Biochemist: The target is a sigma factor-like helix-turn-helix DNA-binding protein from Eubacteriales.

Its sequence is: MENKITYTEKHVFNTFKYLPSIREQVFYTSNFSLIDTLIDMEILLEKSKLTPYQYEIFLLYYIEGYTLQEIANMYGHYNHNTPRDTIKRIKKKISKVLDSWGDV

The starting nanobody, numbered sequentially along its chain like the target, is: EVQLLESGGGEVQPGGSLRLSCAASGFTISSYRMSWYRQAPGKQREWVSIIYIYGYAQYAESVKGRFTISRDNAKNTLYLQMSSLRAEDTAVYYCARVRLFAARLREEGSMDYWGQGTLVTVKP

Predicted structure:
């Protein structure tokens, strides 16, 4: 149980917004908990098997901080889903993987 | 090991065109945002362009409409097609890989790997 980080859905999606800051802080410190968090988020994203479009929307929305309207302006009517619908699908994929982490 | 190797630089007349290539090894180029930078003699390195994972692209205002970033995923290679070249485009051009969780993409600190550069000279 030592060194395990327990992740709730709310905590994970809040953490995504701070990943750029966490990466910078790891660079200036040797905080092993922050390193584990980065690794866990990378593994979570990899296992979620986002499509290239979903992954790009994830980066724009969570990492770079664009609004849903700004993303819509970038892509217009690029596919049948709005940016909001795409975020909903991203959340579902990530949460599904996260639920499997909680069972171990 | 991650490596980026630029090529395609050379001398060209004003109004001419060049295509720069950046061969990537040690990672899959389609899994990362990728960027071009340039550094003119005596100046700071400046951001030129970025391509996103799905293919959305952004450009510095000074090159918009003249430069096109693209990639060939089968060749694991990034490109910069330059046209309508001007004397002020003379620089060493670098490709760079964007850090997975970087947010300030026009800052050099947001890049984790750089190529060695290829020189583009636009002659008067």

All structures and effects on binding here are computed, not measured.

The first trial is p.Ala102Leu, in the binder's CDR3. How does it fare?

Structural biologist: It ranks worse, so the starting design remains the incumbent. Binder Ala102 only grazes target Ile63 and Glu64, and the leucine variant cannot be placed reliably on the target. There may be too little room for a larger side chain, though that is only an inference.

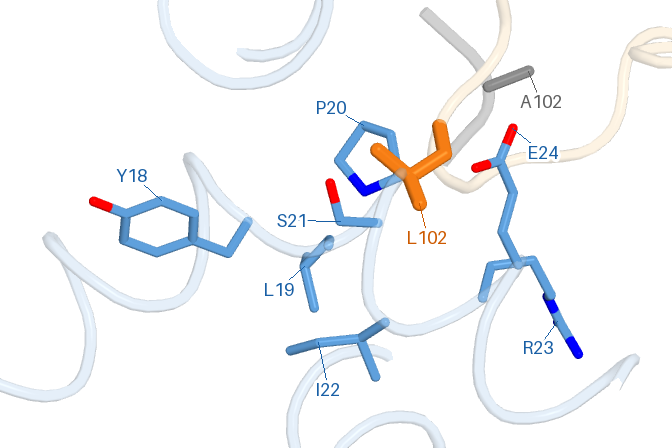
Close-up of p.Ala102Leu laid onto the earlier design's pose, with the old side chain gray, the new one orange, and target residues Tyr18 through Glu24 blue. The close-ups each come from a single predicted structure, whose polar contacts are dashed; the description keeps to bonds found in a majority of the models.

Biochemist: What about p.Leu100Trp, in the same loop?

Structural biologist: Predicted affinity decreases, and leucine stays. Binder Leu100 rests against Glu42 on a target helix. With tryptophan there is no dependable model of the complex, so I can only suggest that the big, rigid indole fits this spot less well than a smaller aliphatic group.

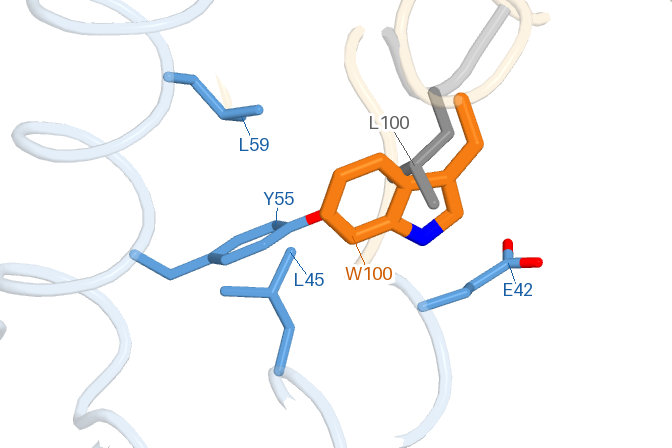
The p.Leu100Trp site with target Glu42, Leu45, Tyr55 and Leu59.

Biochemist: In CDR2, what does p.Tyr56Gly do?

Structural biologist: It is predicted to impair binding and is dropped. Binder Tyr56 lies against target Met74 and Tyr75, both good partners for an aromatic ring. Glycine removes that ring and makes the backbone more flexible. Either change could matter, but the variant's position on the target is too uncertain to tell.

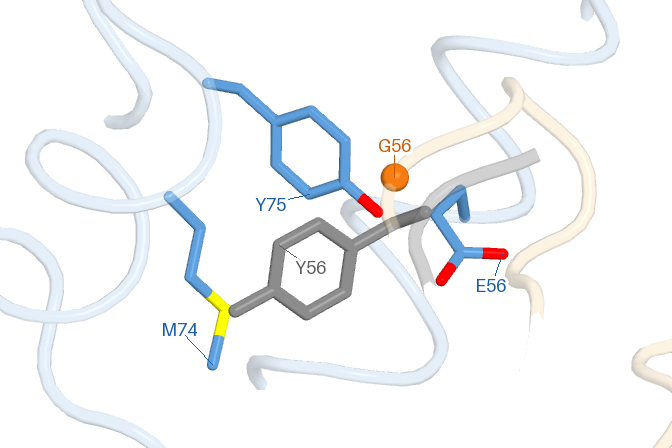
Substitution p.Tyr56Gly beside target Glu56, Met74 and Tyr75.

Biochemist: And p.Tyr54Lys, also in CDR2?

Structural biologist: That variant is a poorer predicted binder, so the incumbent stands. Binder Tyr54 contacts target Pro52, Tyr53, Glu56 and Tyr78, with a hydrogen bond to Tyr78 and a backbone hydrogen bond to Glu56. The lysine variant has no convincing binding mode. A flexible, charged side chain is probably a poor replacement for the ring's broad packing surface.

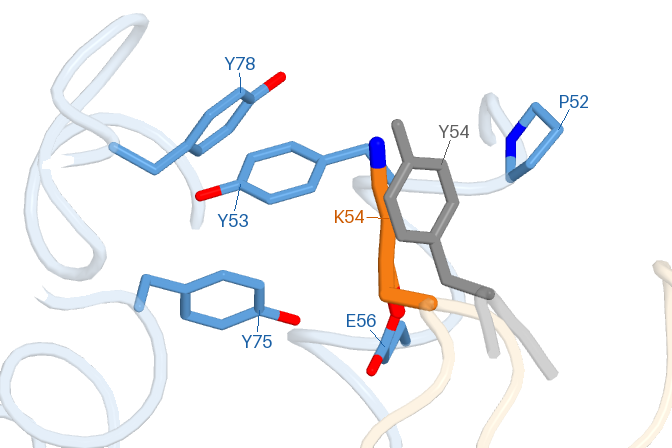
View of p.Tyr54Lys among target Pro52, Tyr53, Glu56, Tyr75 and Tyr78.

Biochemist: How does p.Leu105Pro, in CDR3, compare?

Structural biologist: It ranks better and becomes the incumbent. Leucine and proline both sit against target Glu64, so the contacts do not explain the gain. Proline restricts backbone rotation, and it may help hold this long loop in a shape that suits the target.

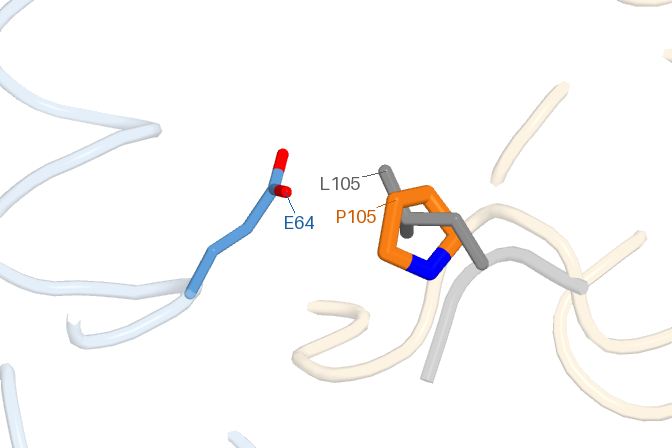
Close-up of p.Leu105Pro with target Glu64.

Biochemist: With binder Pro105 in place, what comes of p.Arg99Asn in the same loop?

Structural biologist: Predicted affinity increases, and the substitution is carried forward. Binder Arg99 lies against target Arg23, putting two positive charges close together. Asparagine keeps the contact, drops the charge and forms a hydrogen bond to that arginine. Trading repulsion for a polar partnership is the likely benefit.

Elsewhere, binder Tyr32 gains a hydrogen bond to target Glu42, and binder Gly109 a backbone hydrogen bond to target Arg23. Binder Gly55 loses its backbone hydrogen bond to target Glu56.

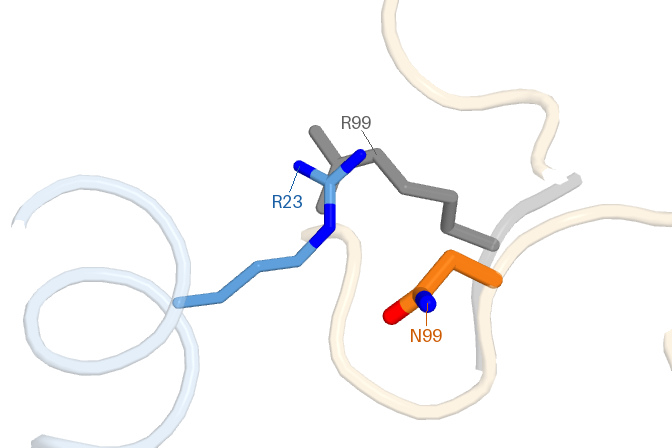
The p.Arg99Asn site next to target Arg23.

Biochemist: Turning to CDR1, what is the effect of p.Ile29Phe?

Structural biologist: It is predicted to be neutral, so isoleucine stays. Neither side chain makes a lasting contact with the target, which probably explains the indifference. The backbone hydrogen bond from binder Gly55 to target Glu56 returns, and binder Leu100 loses a contact with target Tyr55, without any clear net effect.

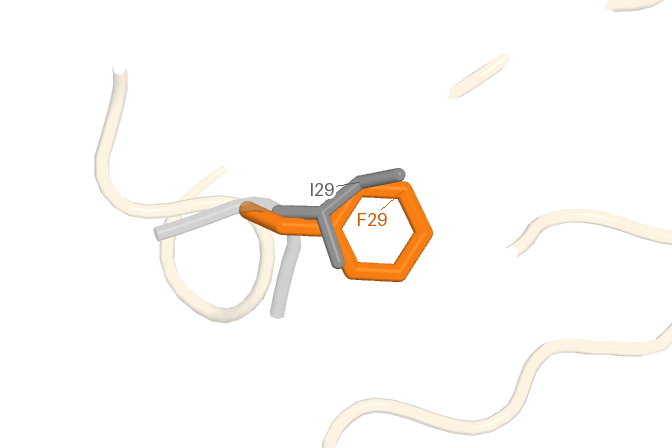
Close-up of p.Ile29Phe, with no target residue near enough to be drawn.

Biochemist: What happens with p.Ile53Pro, in CDR2?

Structural biologist: This is a far better predicted binder, and it takes over as the incumbent. Binder Ile53 touches target Pro52, Tyr55 and Leu59 and makes a backbone hydrogen bond to target Glu56. Proline, which has no backbone NH, gives up that bond but nestles against all of these helical residues, including Glu56.

Binder Gly55 also regains its backbone hydrogen bond to target Glu56, and target Tyr55 now meets binder Ser31 instead of binder Leu100. My inference is that the compact ring fits the helix surface while setting the CDR2 turn in a favorable shape.

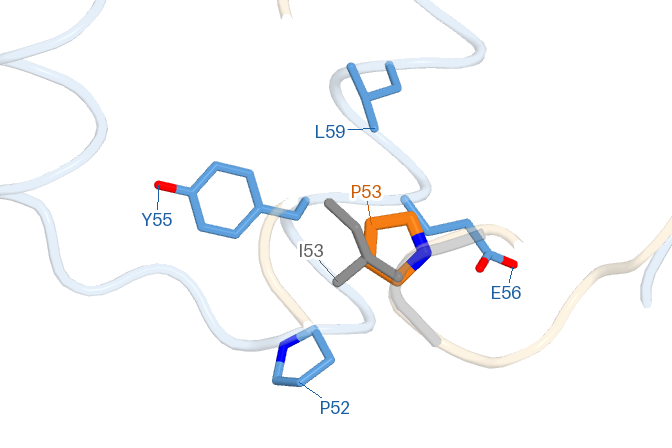
Substitution p.Ile53Pro with target Pro52, Tyr55, Glu56 and Leu59.

Biochemist: On that background, how does p.Ser31Val in CDR1 rank?

Structural biologist: About the same, and serine is retained. Either residue leans on target Tyr55, while in the variant binder Tyr54 loses its contact with target Pro52. A more hydrophobic side chain at binder position 31 seems to offer no net advantage.

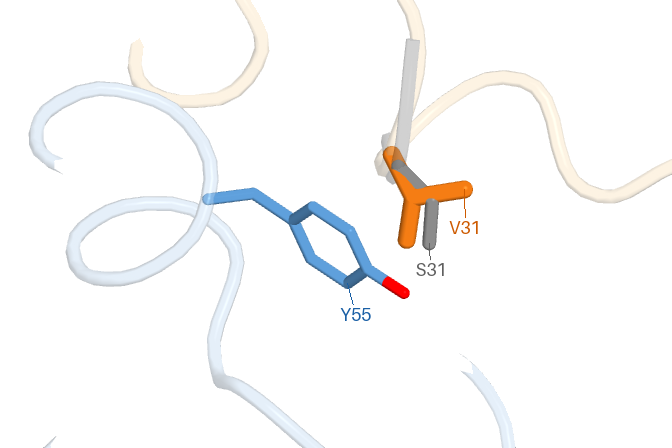
View of p.Ser31Val beside target Tyr55.

Biochemist: And p.Arg33Val, further along CDR1?

Structural biologist: Predicted affinity decreases sharply, so arginine stays. Binder Arg33 lies along target Leu59 and forms a salt bridge with target Glu64. Valine is short and uncharged, so it hardly reaches the leucine and cannot pair with the glutamate.

The effects spread, too. Binder Ser31 leaves target Tyr55, and the hydrogen bonds from binder Tyr32 to target Glu42 and from binder Asn99 to target Arg23 disappear. New hydrogen bonds, from the backbone of binder Tyr56 to target Glu56 and from binder Gln58 to target Tyr66, do not compensate. The arginine appears to help seat the whole nanobody.

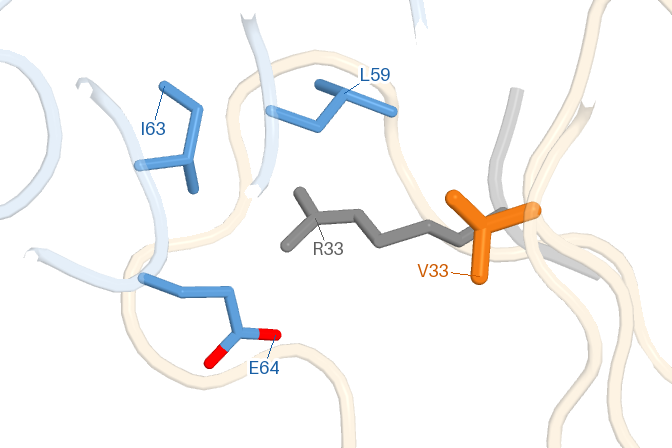
The p.Arg33Val site with target Leu59, Ile63 and Glu64.

Biochemist: Back in CDR2, what is the prediction for p.Tyr54Glu?

Structural biologist: It is predicted to be strongly deleterious and is not kept. In the incumbent, binder Tyr54 covers target Pro52, Tyr53 and Glu56, with a backbone hydrogen bond to the last. The variant yields no trustworthy complex, but it would plausibly lose packing and bring a negative charge close to target Glu56. Since lysine also ranks worse here, like-charge repulsion is unlikely to be the whole story.

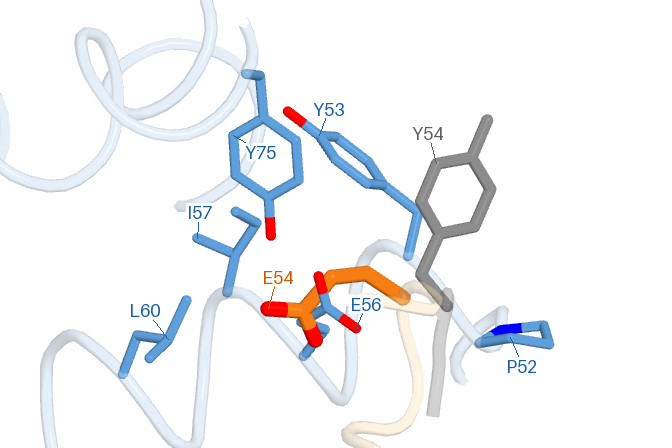
Substitution p.Tyr54Glu laid onto the earlier design's pose, with target Pro52, Tyr53, Glu56, Ile57, Leu60 and Tyr75.

Biochemist: What does p.Tyr32His do in CDR1?

Structural biologist: Predicted affinity is essentially unchanged, and the incumbent stands. Binder Tyr32 hydrogen-bonds to target Glu42, whereas histidine finds no consistent partner. That bond seems to contribute little, perhaps because water can satisfy the same groups.

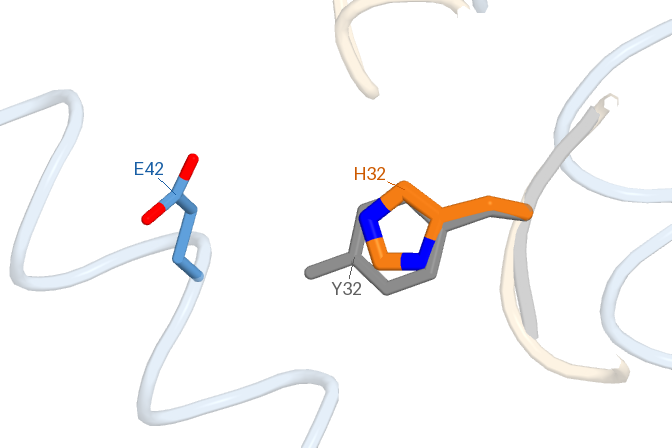
Close-up of p.Tyr32His with target Glu42.

Biochemist: How about p.Leu100Tyr, in CDR3?

Structural biologist: It ranks worse, so leucine is kept. In this incumbent, binder Leu100 only brushes target Glu42, Leu45, Leu59 and Ile63. Tyrosine makes fuller contact, with target Leu45, Tyr55, Phe58 and Leu59, and binder Phe101 picks up target Arg23.

Those added contacts do not account for the decline. Taken with the tryptophan result, it suggests that a large aromatic group here carries a cost, possibly loop strain or the burial of a polar group.

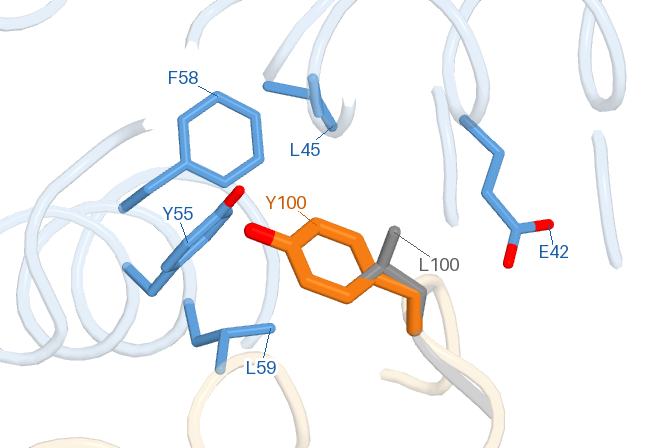
View of p.Leu100Tyr among target Glu42, Leu45, Tyr55, Phe58 and Leu59.

Biochemist: Where does p.Pro53Glu, in CDR2, come out?

Structural biologist: It is a far poorer predicted binder and is set aside. Binder Pro53 fits against target Pro52, Tyr55, Glu56 and Leu59, while the glutamate variant has no well-defined placement. It probably suffers both from losing the ring's constraint and from bringing a carboxylate to a largely nonpolar patch whose one charge is already negative.

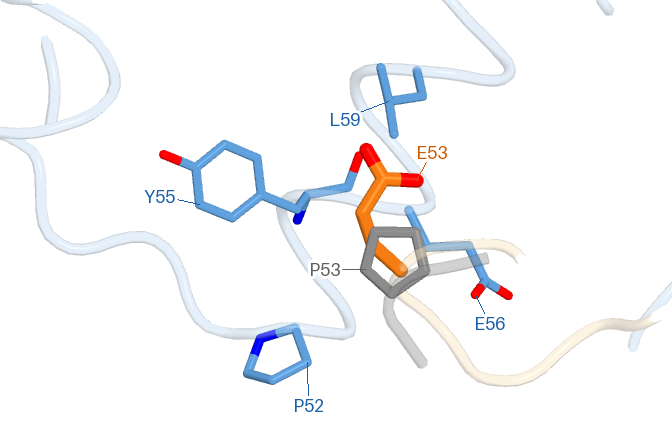
Substitution p.Pro53Glu overlaid on the earlier design's pose, with target Pro52, Tyr55, Glu56 and Leu59.

Biochemist: And next door, p.Tyr54Asp?

Structural biologist: That is predicted to impair binding severely, leaving the incumbent in place. The modelled complex is too uncertain to read new contacts from. Aspartate offers little surface to replace the tyrosine's packing against target Pro52, Tyr53 and Glu56, and, like glutamate, it may be repelled by that acidic residue.

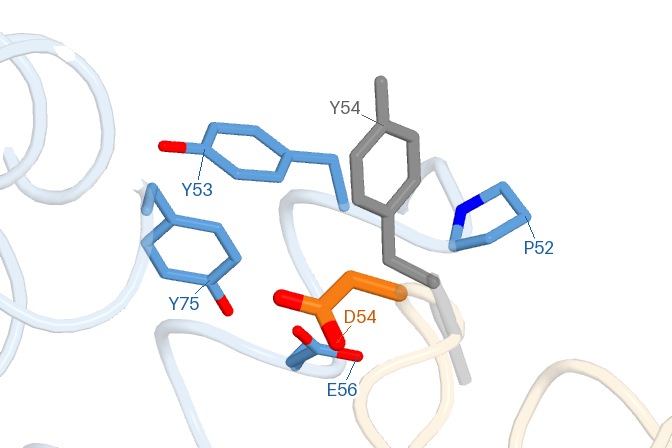
Substitution p.Tyr54Asp laid onto the earlier design's pose, near target Pro52, Tyr53, Glu56 and Tyr75.

Biochemist: At the same position, what does p.Tyr54Ile give?

Structural biologist: It ranks about level with the incumbent, which keeps its tyrosine. Isoleucine preserves the contacts with target Pro52, Tyr53 and Glu56, including the backbone hydrogen bond, and also reaches target Tyr75 and Tyr78. Binder Leu100 regains target Tyr55, while binder Gly55 loses its backbone hydrogen bond to target Glu56.

Set beside lysine, glutamate and aspartate, this suggests that the position needs uncharged, hydrophobic bulk, which does not have to be aromatic.

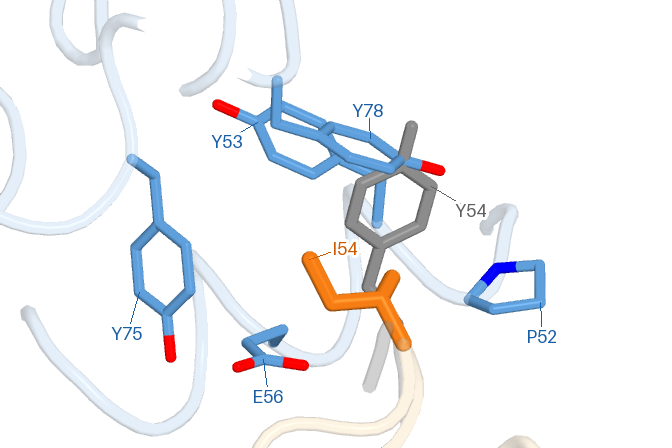
The p.Tyr54Ile site with target Pro52, Tyr53, Glu56, Tyr75 and Tyr78.

Biochemist: What is the result for p.Ser31Glu, in CDR1?

Structural biologist: The substitution is predicted to be neutral and is not adopted. Glutamate rests on target Tyr55, as serine does. With small polar, hydrophobic and acidic residues all ranking alike, this contact seems to depend little on side-chain chemistry.

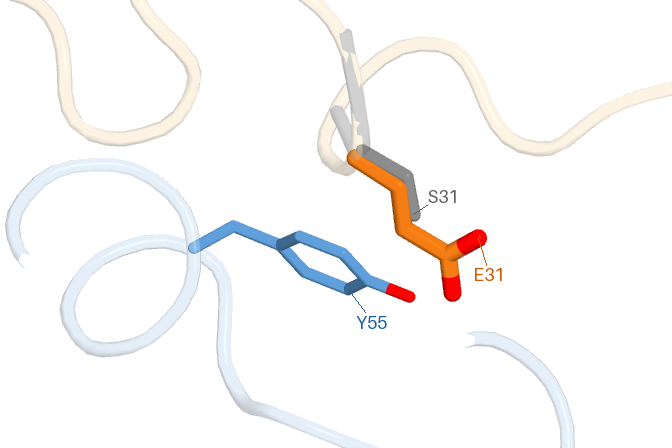
Close-up of p.Ser31Glu next to target Tyr55.

Biochemist: And its neighbor, with p.Tyr32Val?

Structural biologist: There is no appreciable change in predicted affinity, so tyrosine remains. Valine loses the hydrogen bond to target Glu42 and makes no persistent contact of its own. This agrees with the histidine trial and suggests that the ring is dispensable as well.

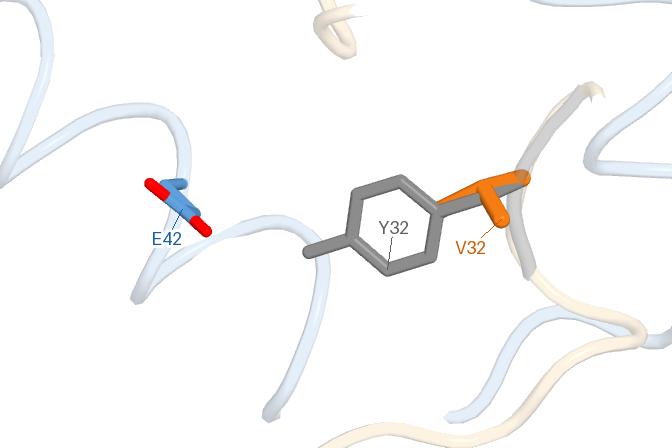
View of p.Tyr32Val with target Glu42.

Biochemist: How does p.Pro53Leu fare in CDR2?

Structural biologist: It is predicted to be deleterious, and proline stays. Leucine keeps the contacts with target Tyr55 and Leu59 and makes a backbone hydrogen bond to target Glu56, as isoleucine does. However, it lacks proline's packing against target Pro52 and Glu56, and binder Ser31 comes away from target Tyr55. The penalty is smaller than with glutamate, so nonpolar character probably helps here, with proline's shape and rigidity adding something more.

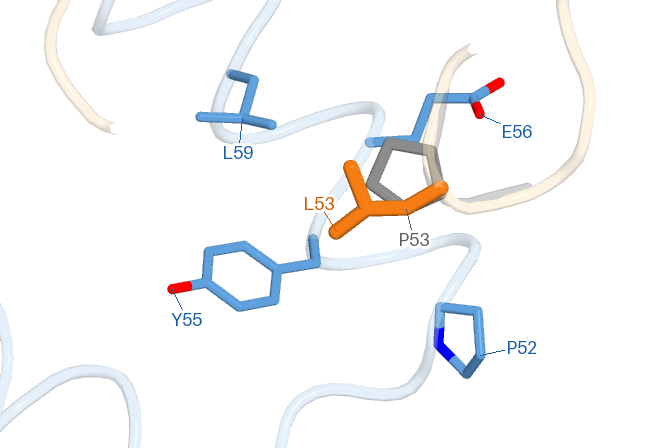
Substitution p.Pro53Leu among target Pro52, Tyr55, Glu56 and Leu59.

Biochemist: Which design ranks best overall?

Structural biologist: The one carrying p.Ile53Pro + p.Arg99Asn + p.Leu105Pro. It is a far better predicted binder than the starting nanobody, and its interface is modelled with confidence.

Its sequence is: EVQLLESGGGEVQPGGSLRLSCAASGFTISSYRMSWYRQAPGKQREWVSIIYPYGYAQYAESVKGRFTISRDNAKNTLYLQMSSLRAEDTAVYYCARVNLFAARPREEGSMDYWGQGTLVTVKP

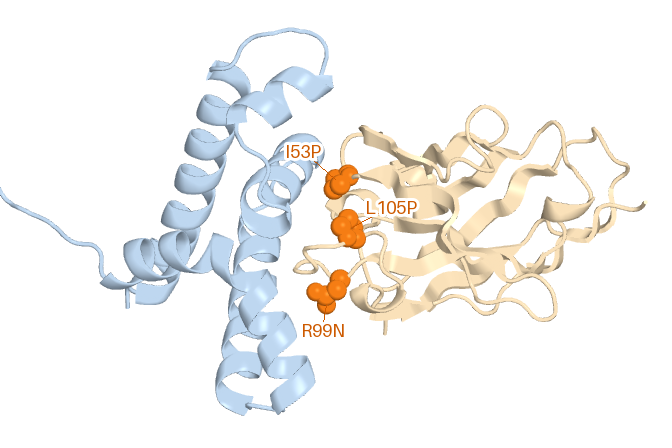
The whole final complex, with the target pale blue, the binder pale orange, and side chains that differ from the start as orange spheres.

Biochemist: So what does this target want from a binder?

Structural biologist: The predictions favor a close, largely nonpolar fit to the helical surface around target Pro52, Tyr55, Glu56 and Leu59. On the binder, that means proline at 53, an uncharged, bulky residue such as tyrosine or isoleucine at 54, and tyrosine rather than glycine at 56, facing target Met74. They also favor well-matched polar partners, with binder Arg33 opposite target Glu64 and neutral binder Asn99 opposite target Arg23. At binder position 105, proline is preferred to leucine.

In the modelled complex, binder Phe101 sits among target Leu19, Leu38, Met41, Glu42 and Leu45, binder Tyr52 hydrogen-bonds to target Glu64, and binder Arg104 forms a salt bridge with target Glu24. These look worth preserving, although no trial tests them. Binder positions 29, 31 and 32 tolerate the substitutions tried.

The changes to avoid in the binder, going by the predictions, are above all an acidic residue at 53 or 54 and the loss of Arg33. Lysine at 54, arginine at 99, large aromatics at 100 and leucine at 102 are also disfavored.